Student: Which surface does the binder cover on this target, a FAS1 domain-containing protein? The sequences are as follows.

Target: MADIVDIAVGAGSFQTLVTAVQVAGLVETLKSPGPFTVFAPNDDAFAKLPPGTIQTLVQNIPQLTRILTYHVVPGKLTRDDLAQLGTVTSVEGSSIKIDCTDGFEVKNATVVAADIIADNGVIHVIDTVILMG

Starting nanobody: QVQLVESGGGLVQAGGSLRLSCAASGYDLDNYTVGWFRQAPGKEREGVAAMNARDGATLYADSVKGRFTISRDKGKNTVYLQMDSLKPEDTATYYCAAFRHLRGRVEDEHWGQGTQVTVSS

The two are predicted to dock like this:
Amino acid sequence: MADIVDIAVGAGSFQTLVTAVQVAGLVETLKSPGPFTVFAPNDDAFAKLPPGTIQTLVQNIPQLTRILTYHVVPGKLTRDDLAQLGTVTSVEGSSIKIDCTDGFEVKNATVVAADIIADNGVIHVIDTVILMG
Amino acid sequence: QVQLVESGGGLVQAGGSLRLSCAASGYDLDNYTVGWFRQAPGKEREGVAAMNARDGATLYADSVKGRFTISRDKGKNTVYLQMDSLKPEDTATYYCAAFRHLRGRVEDEHWGQGTQVTVSS
Repeated sequence: MADIVDIAVGAGSFQTLVTAVQVAGLVETLKSPGPFTVFAPNDDAFAKLPPGTIQTLVQNIPQLTRILTYHVVPGKLTRDDLAQLGTVTSVEGSSIKIDCTDGFEVKNATVVAADIIADNGVIHVIDTVILMG
Repeated sequence: QVQLVESGGGLVQAGGSLRLSCAASGYDLDNYTVGWFRQAPGKEREGVAAMNARDGATLYADSVKGRFTISRDKGKNTVYLQMDSLKPEDTATYYCAAFRHLRGRVEDEHWGQGTQVTVSS
């Protein structure tokens, strides 16, 4: 029915993420069968970035791609799946710590809407962009 | 291999306009994101605009948003940077670069030789 990209486009609150995914060349990857779990920053999450951060992303398109793929995990992982795993490895290759003891935290971000099911995966909406490091 | 050649630079008075071209050979910019970058003497190179050549999605640096427009001529395999309302601080060598995407990863990266833009006060 609807893949991860279709849902993000249709929601209207992921305009910055959708544009970044397009510029990074990731649309076809995220429409593939996967499955994928995506920690999707909404437009408010991008608005929290320090001044100049968007300029840095334009300066280094390979880095933009790495940041975006850090938000993507192989598998169709619900909140409960993530809580049991505790740590997951992104498509980018780095680890992401999951903490569900006081809500639902993904590294430095809080999930504000969990378990959005797509044909090819799961979306968890987060309140800030996850930074590597 | 993609080869990129910039043109259209020159000397212009403040408030003026220039249009830079980035002509690609080696086919099919549709699989590339194309960016425009600039470097002034003694400064770090900075990105000013980027475009996914297939779908036309764009990002701009805040310093040029509203003044610069990246665009593409699909028939000529060329990407343009229209620069309006130019300021002396826009003076720099301007480069285009293309980044190829395969399976969600940037596989290769190609840079042009650069074209000089000088904006006089």

Tutor: A mostly helical patch, formed by target residues between T19 and T29, with G25 in a loop, and between I54 and T69. Both chains are numbered sequentially, without an antibody scheme. All structures and binding changes here come from a computer model's assessment of predicted interfaces, not from measurement.

Student: What does the first round do, with L59Y/R103T in the binder's CDR2 and CDR3?

Tutor: It comes out behind the start in the prediction. Neither design has a reliable placement on the target, so contacts cannot explain the difference. The start remains the running best.

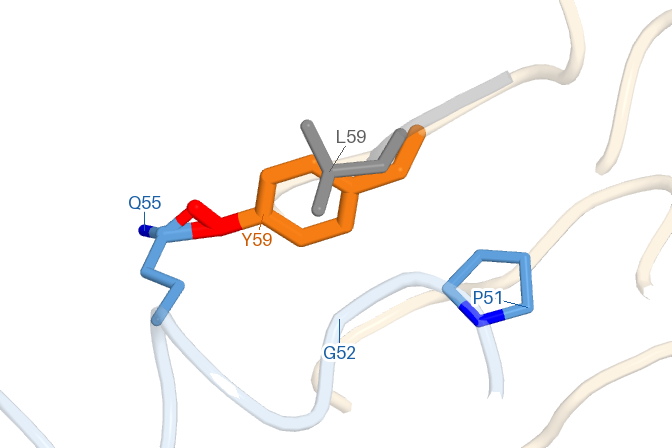
L59Y near target P51, G52 and Q55, with the old binder laid onto the new pose; close-ups show old side chains in gray, new ones in orange and target residues in blue. Only one of the repeated predictions is pictured each time, with dashes for its possible hydrogen bonds; only those that persist from model to model count as bonds in the text.

Student: And A57G alone, in CDR2?

Tutor: The modelled interaction gets stronger, and this becomes the running best. A credible pose appears, with binder G57 grazing target Q22 and V23. Removing the methyl group may let the loop approach the helix, or take a backbone shape that suits glycine.

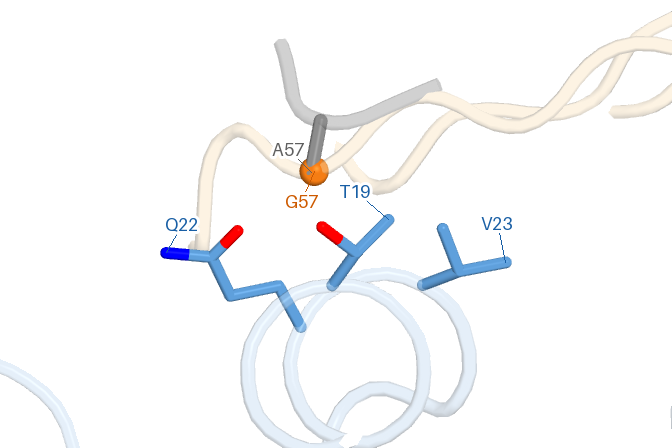
A57G with target T19, Q22 and V23.

Student: How about T33I/R54L, in CDR1 and CDR2?

Tutor: That falls far behind in the prediction and is dropped. Binder T33 hydrogen-bonds to the backbone of target V23 and rests against V23 and I61, while binder R54 forms a salt bridge with target E28. The hydrocarbon replacements can make neither polar link, and the pose becomes uncertain. Either substitution could be responsible.

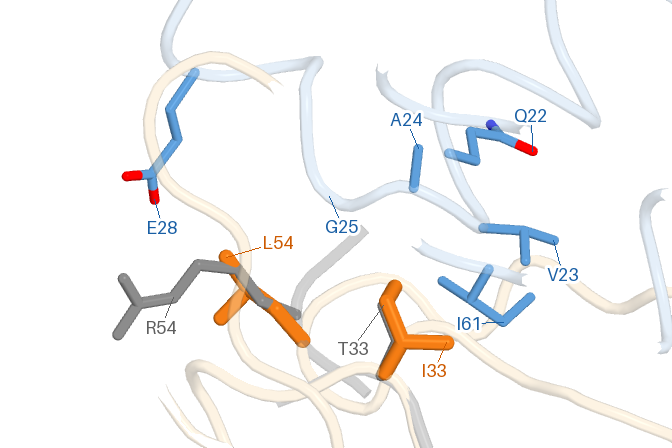
T33I/R54L laid onto the earlier pose, with target V23, E28 and I61.

Student: What happens with F99I/R105Y in CDR3?

Tutor: The prediction is essentially level, so the running best stays. Binder I99 lies against target I61 and P62 as phenylalanine does, suggesting that this nonpolar spot accepts different hydrophobic shapes. Binder Y105 loses arginine's faint contact with target T65. The salt bridge from binder R54 also disappears, with no evident net cost.

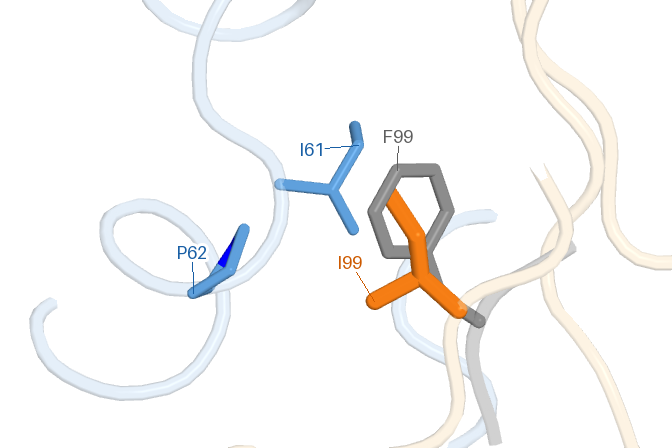
F99I with target I61 and P62.

Student: Where does D55N/T58Y, in CDR2, lead?

Tutor: To a stronger modelled interaction, and both are kept. Binder D55 lies against target Q22, G25 and V27 and hydrogen-bonds to the V27 backbone. N55 instead concentrates on Q22, touching it and bonding to its backbone. Binder N52 also gains a bond to that backbone while leaving target V23. Binder Y58, like threonine, only skims target T19 and V23. Removing a negative charge near target E28 may help, though the substitutions are not separated.

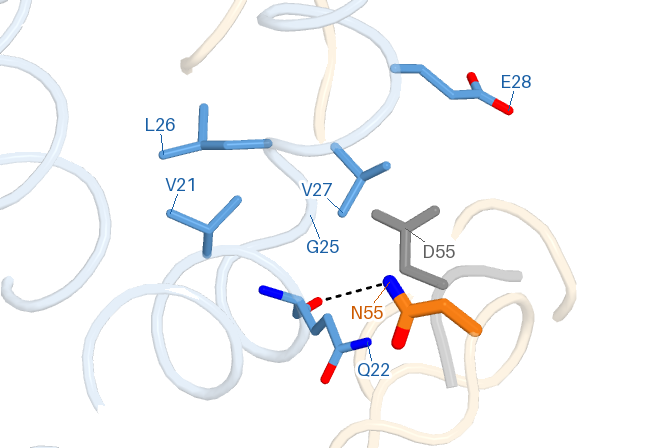
D55N with target Q22, G25, V27 and E28.

Student: What about Y58F/L59F in the same loop?

Tutor: The modelled interaction gets much weaker, so the running best holds. Binder Y58 has only a light contact to lose, but L59 nestles against target T19 and V23. With the phenylalanines, no dependable pose remains. A rigid ring may fit there less well than leucine, although losing tyrosine's hydroxyl could also matter.

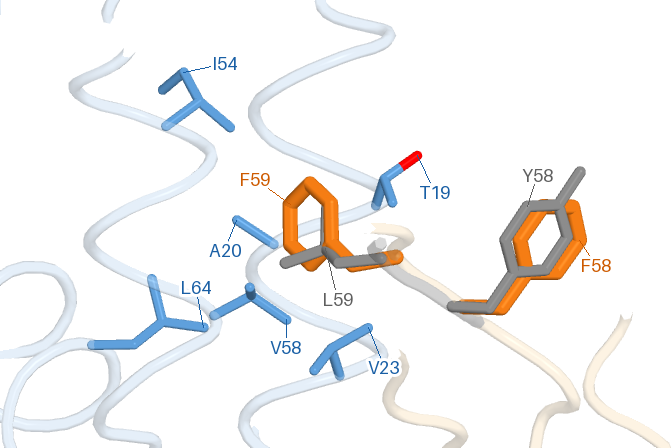
Y58F/L59F with target T19, V23, I54 and V58.

Student: And R54N/R105T, across CDR2 and CDR3?

Tutor: In the prediction it lands far behind, and is discarded. Binder R54 only brushes target E28 in the running best, as binder R105 does target T65, yet the variant has no convincing placement. Such light contacts hardly explain that. Losing positive charge against an acidic target is one possibility.

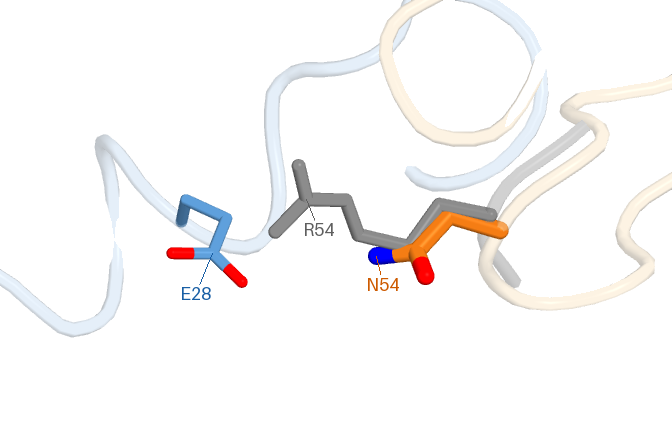
R54N with target E28.

Student: How does G57A/L59Y fare in CDR2?

Tutor: It trails by a wide margin in the prediction and is not kept. The methyl group returns beside target Q22 and V23, a larger ring replaces the leucine against target T19 and V23, and the pose is no longer trustworthy. Undoing A57G could be enough, so the tyrosine's share is unclear.

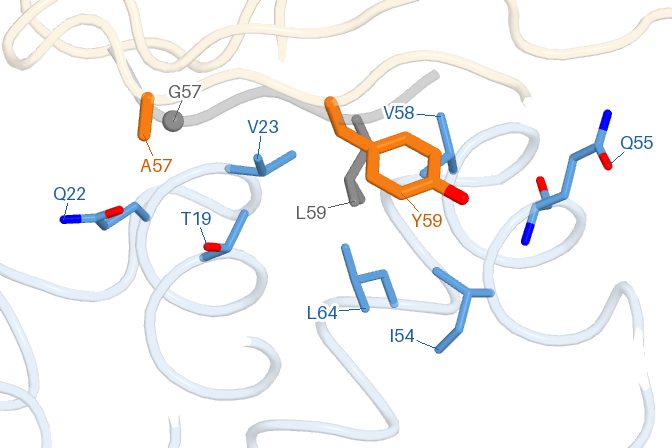
G57A/L59Y with target T19, Q22, V23 and I54.

Student: What comes of N55Y/F99Y/H101F, spanning CDR2 and CDR3?

Tutor: The modelled interaction strengthens, and all three carry forward. Binder Y55 gives up asparagine's backbone bond but lies against target Q22 and V27 and hydrogen-bonds to target E28. Binder Y99 stays on target I61 and P62. Binder F101 loses histidine's bond to the target A24 backbone, keeps touching A24 and G25, and extends to target I61 and T65.

Meanwhile, the backbone of binder G57 bonds to target Q22, and binder L59 shifts from target T19 toward I54. Broader aromatic packing plausibly outweighs the lost bonds, but no single substitution can be credited.

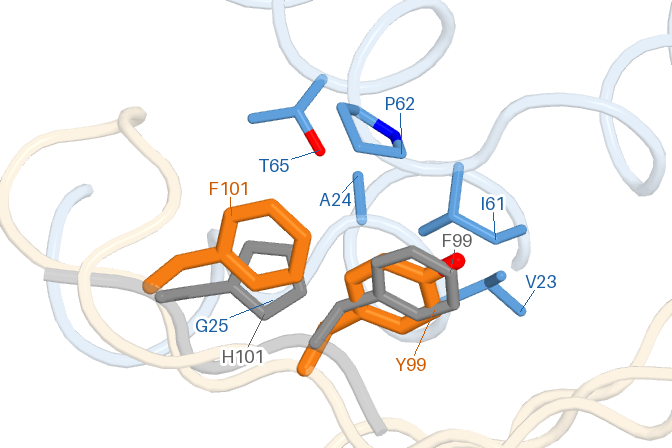
F99Y and H101F with target A24, G25, I61, P62 and T65.

Student: What of G57R/Y58W/R105G, in those same loops?

Tutor: That gives a much weaker modelled interaction, leaving the running best unchanged. Binder G57's backbone bond to target Q22 is at stake, along with glancing contacts from binder Y58 to target T19 and V23 and from binder R105 to target E92. The variant cannot be placed reliably. Arginine may crowd a position where even alanine seems unfavorable, though the other substitutions could contribute.

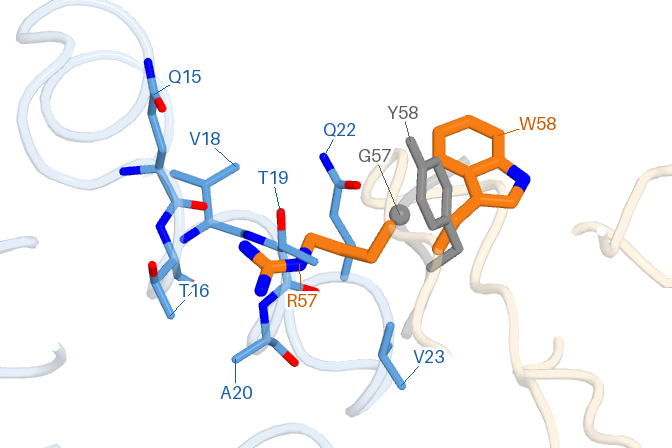
G57R/Y58W laid onto the earlier pose, with target T19, Q22 and V23.

Student: And G56D/G104A, replacing glycines in CDR2 and CDR3?

Tutor: It comes out behind in the prediction and is set aside. Binder D56 skims target Q22 just as glycine does. Binder A104 keeps the faint contacts with target L26, T29, T65 and T69 and adds V91, while binder L59 trades target I54 for T19 and V58. These shifts offer no clear explanation; the loops may miss glycine's flexibility.

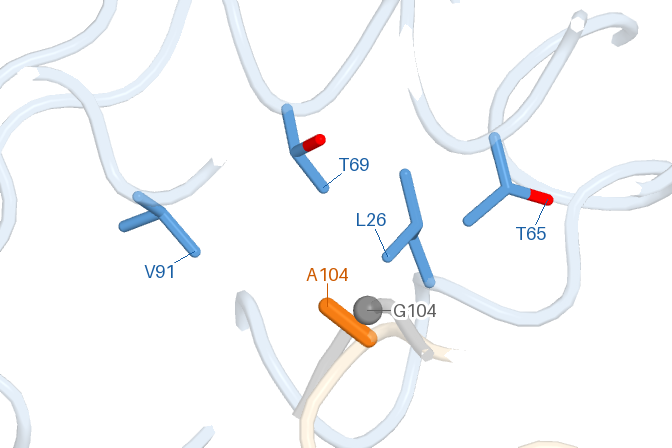
G104A with target L26, T65, T69 and V91.

Student: What does L29S/Y58A do, in CDR1 and CDR2?

Tutor: The prediction puts it ahead, making it the running best. Neither leucine nor serine at binder position 29 has a lasting target contact, and binder A58 grazes target T19 and V23 as tyrosine does. The differences lie elsewhere. In the binder's framework, F37 now rests on target Q59 and E46 hydrogen-bonds to target Q55. Binder L59 returns from target I54 to T19, and binder F101 leaves target T65. The smaller side chains may allow the nanobody to settle differently.

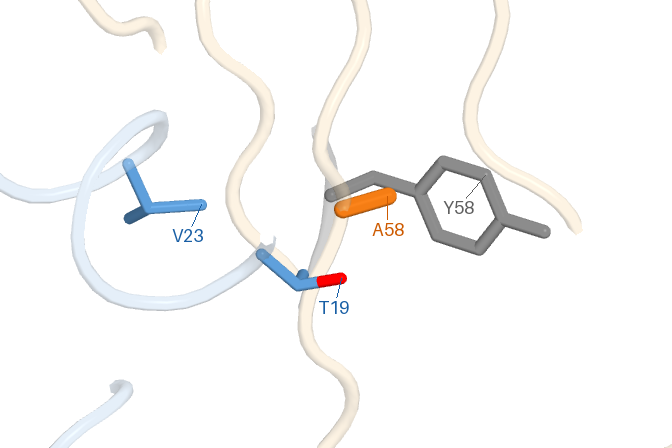
Y58A with target T19 and V23.

Student: How about F101D alone, in CDR3?

Tutor: The modelled interaction becomes far weaker, so phenylalanine stays. Its ring covers target A24, G25 and I61. Aspartate abandons them to touch and hydrogen-bond with target T65, and binder Y99 loses target P62. The new bond apparently cannot repay the lost packing and the cost of putting a charge beside a nonpolar surface.

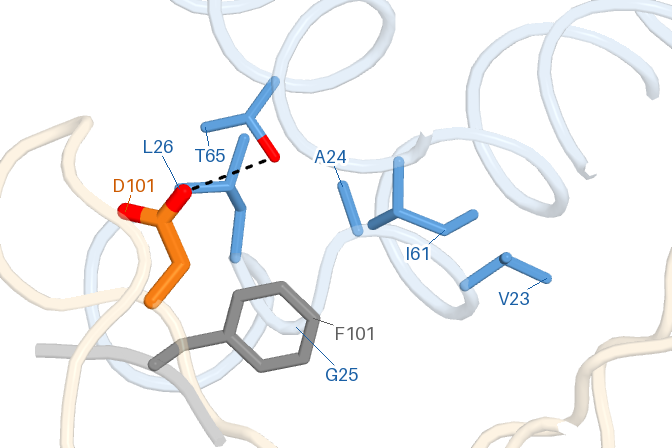
F101D with target A24, G25, I61 and T65.

Student: And Y55F/G57R in CDR2?

Tutor: This pair drops well behind in the prediction and is not adopted. Phenylalanine lacks the hydroxyl with which binder Y55 can bond to target E28, and arginine adds bulk where the backbone of binder G57 meets target Q22. No reliable pose emerges. Since the earlier G57R variant also loses its pose, the hydroxyl's own value remains unknown.

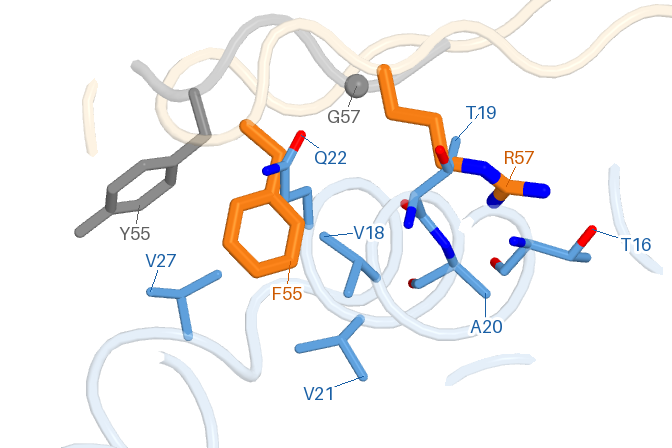
Y55F/G57R laid onto the earlier pose, with target T19, Q22 and V27.

Student: What happens with A58S/L59K/G104L, in CDR2 and CDR3?

Tutor: The modelled interaction weakens sharply, and the running best stands. Binder A58 and L59 face target T19 and V23, with leucine making the firmer contact, while binder G104 skirts target L26, T29, T65 and T69. The variant's placement is uncertain. A charge beside V23 or crowding around the new leucine could explain it, and serine's part is unresolved.

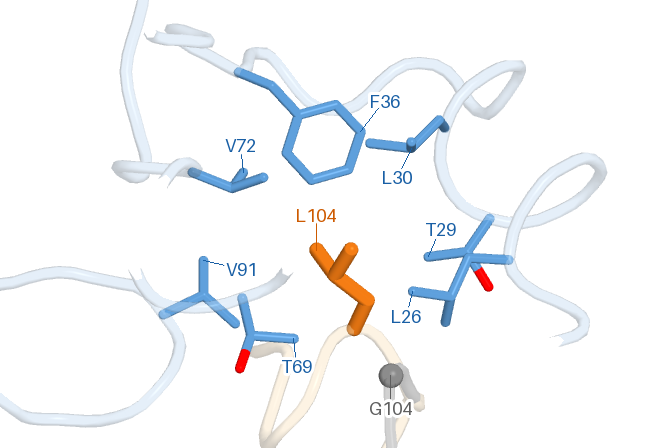
G104L with target L26, T29, T69 and V91.

Student: And A58V/V106M, also in CDR2 and CDR3?

Tutor: It ends up behind in the prediction and is not retained. Binder V58 still only skims target T19 and V23, and binder M106 sits on target P62 as valine does. The extra bulk reaches no new partner, and binder E46 loses its bond to target Q55, perhaps through a small change in seating.

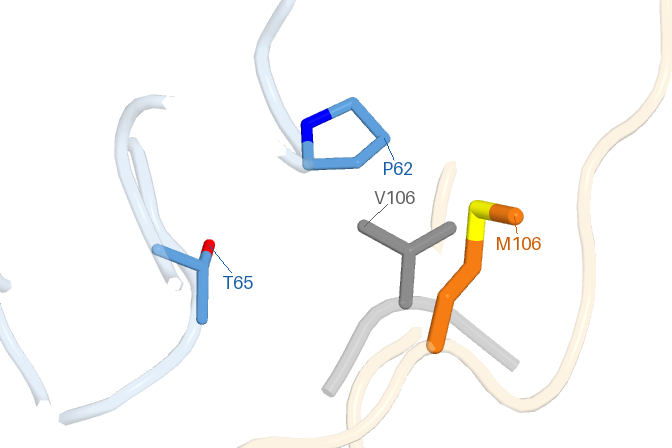
V106M with target P62 and T65.

Student: Which design is best overall?

Tutor: The one from the L29S/Y58A round. It comes out far ahead of the start in the prediction, with a confidently modelled interface, and carries L29S/D55Y/A57G/T58A/F99Y/H101F.

Final nanobody: QVQLVESGGGLVQAGGSLRLSCAASGYDSDNYTVGWFRQAPGKEREGVAAMNARYGGALYADSVKGRFTISRDKGKNTVYLQMDSLKPEDTATYYCAAYRFLRGRVEDEHWGQGTQVTVSS

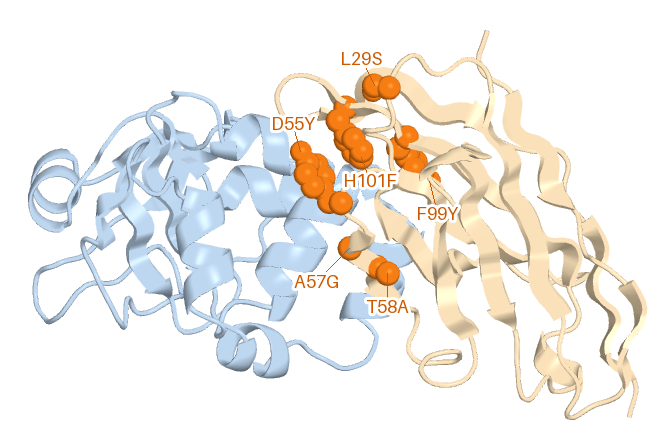
The final complex, with the target pale blue, the binder pale orange and side chains that differ from the start as orange spheres.

Student: So what does this target want from a binder?

Tutor: The predictions favor hydrophobic packing bordered by hydrogen bonds. Binder Y99, F101 and V106 together cover target A24, G25, I61 and P62. Position 101 favors an uncharged ring, while 99 appears to accept aromatic or aliphatic side chains. Binder L59 supplies nonpolar contact with target T19 and V23.

Among the polar groups, binder T33 and N52 bond to the target backbone at V23 and Q22, and binder R54 and Y55 offer a positive charge and a hydroxyl to target E28. Binder G57 bonds to target Q22 through its backbone. In the framework, binder F37 meets target Q59, and binder E46 and A61 meet target Q55.

The clearest predicted preferences, each isolated by a single substitution, are glycine at binder position 57 and avoiding aspartate at 101. More tentatively, because those substitutions come in combinations, the predictions favor keeping binder T33, R54 and the glycines at 56 and 104, and avoiding rings or charge at 59.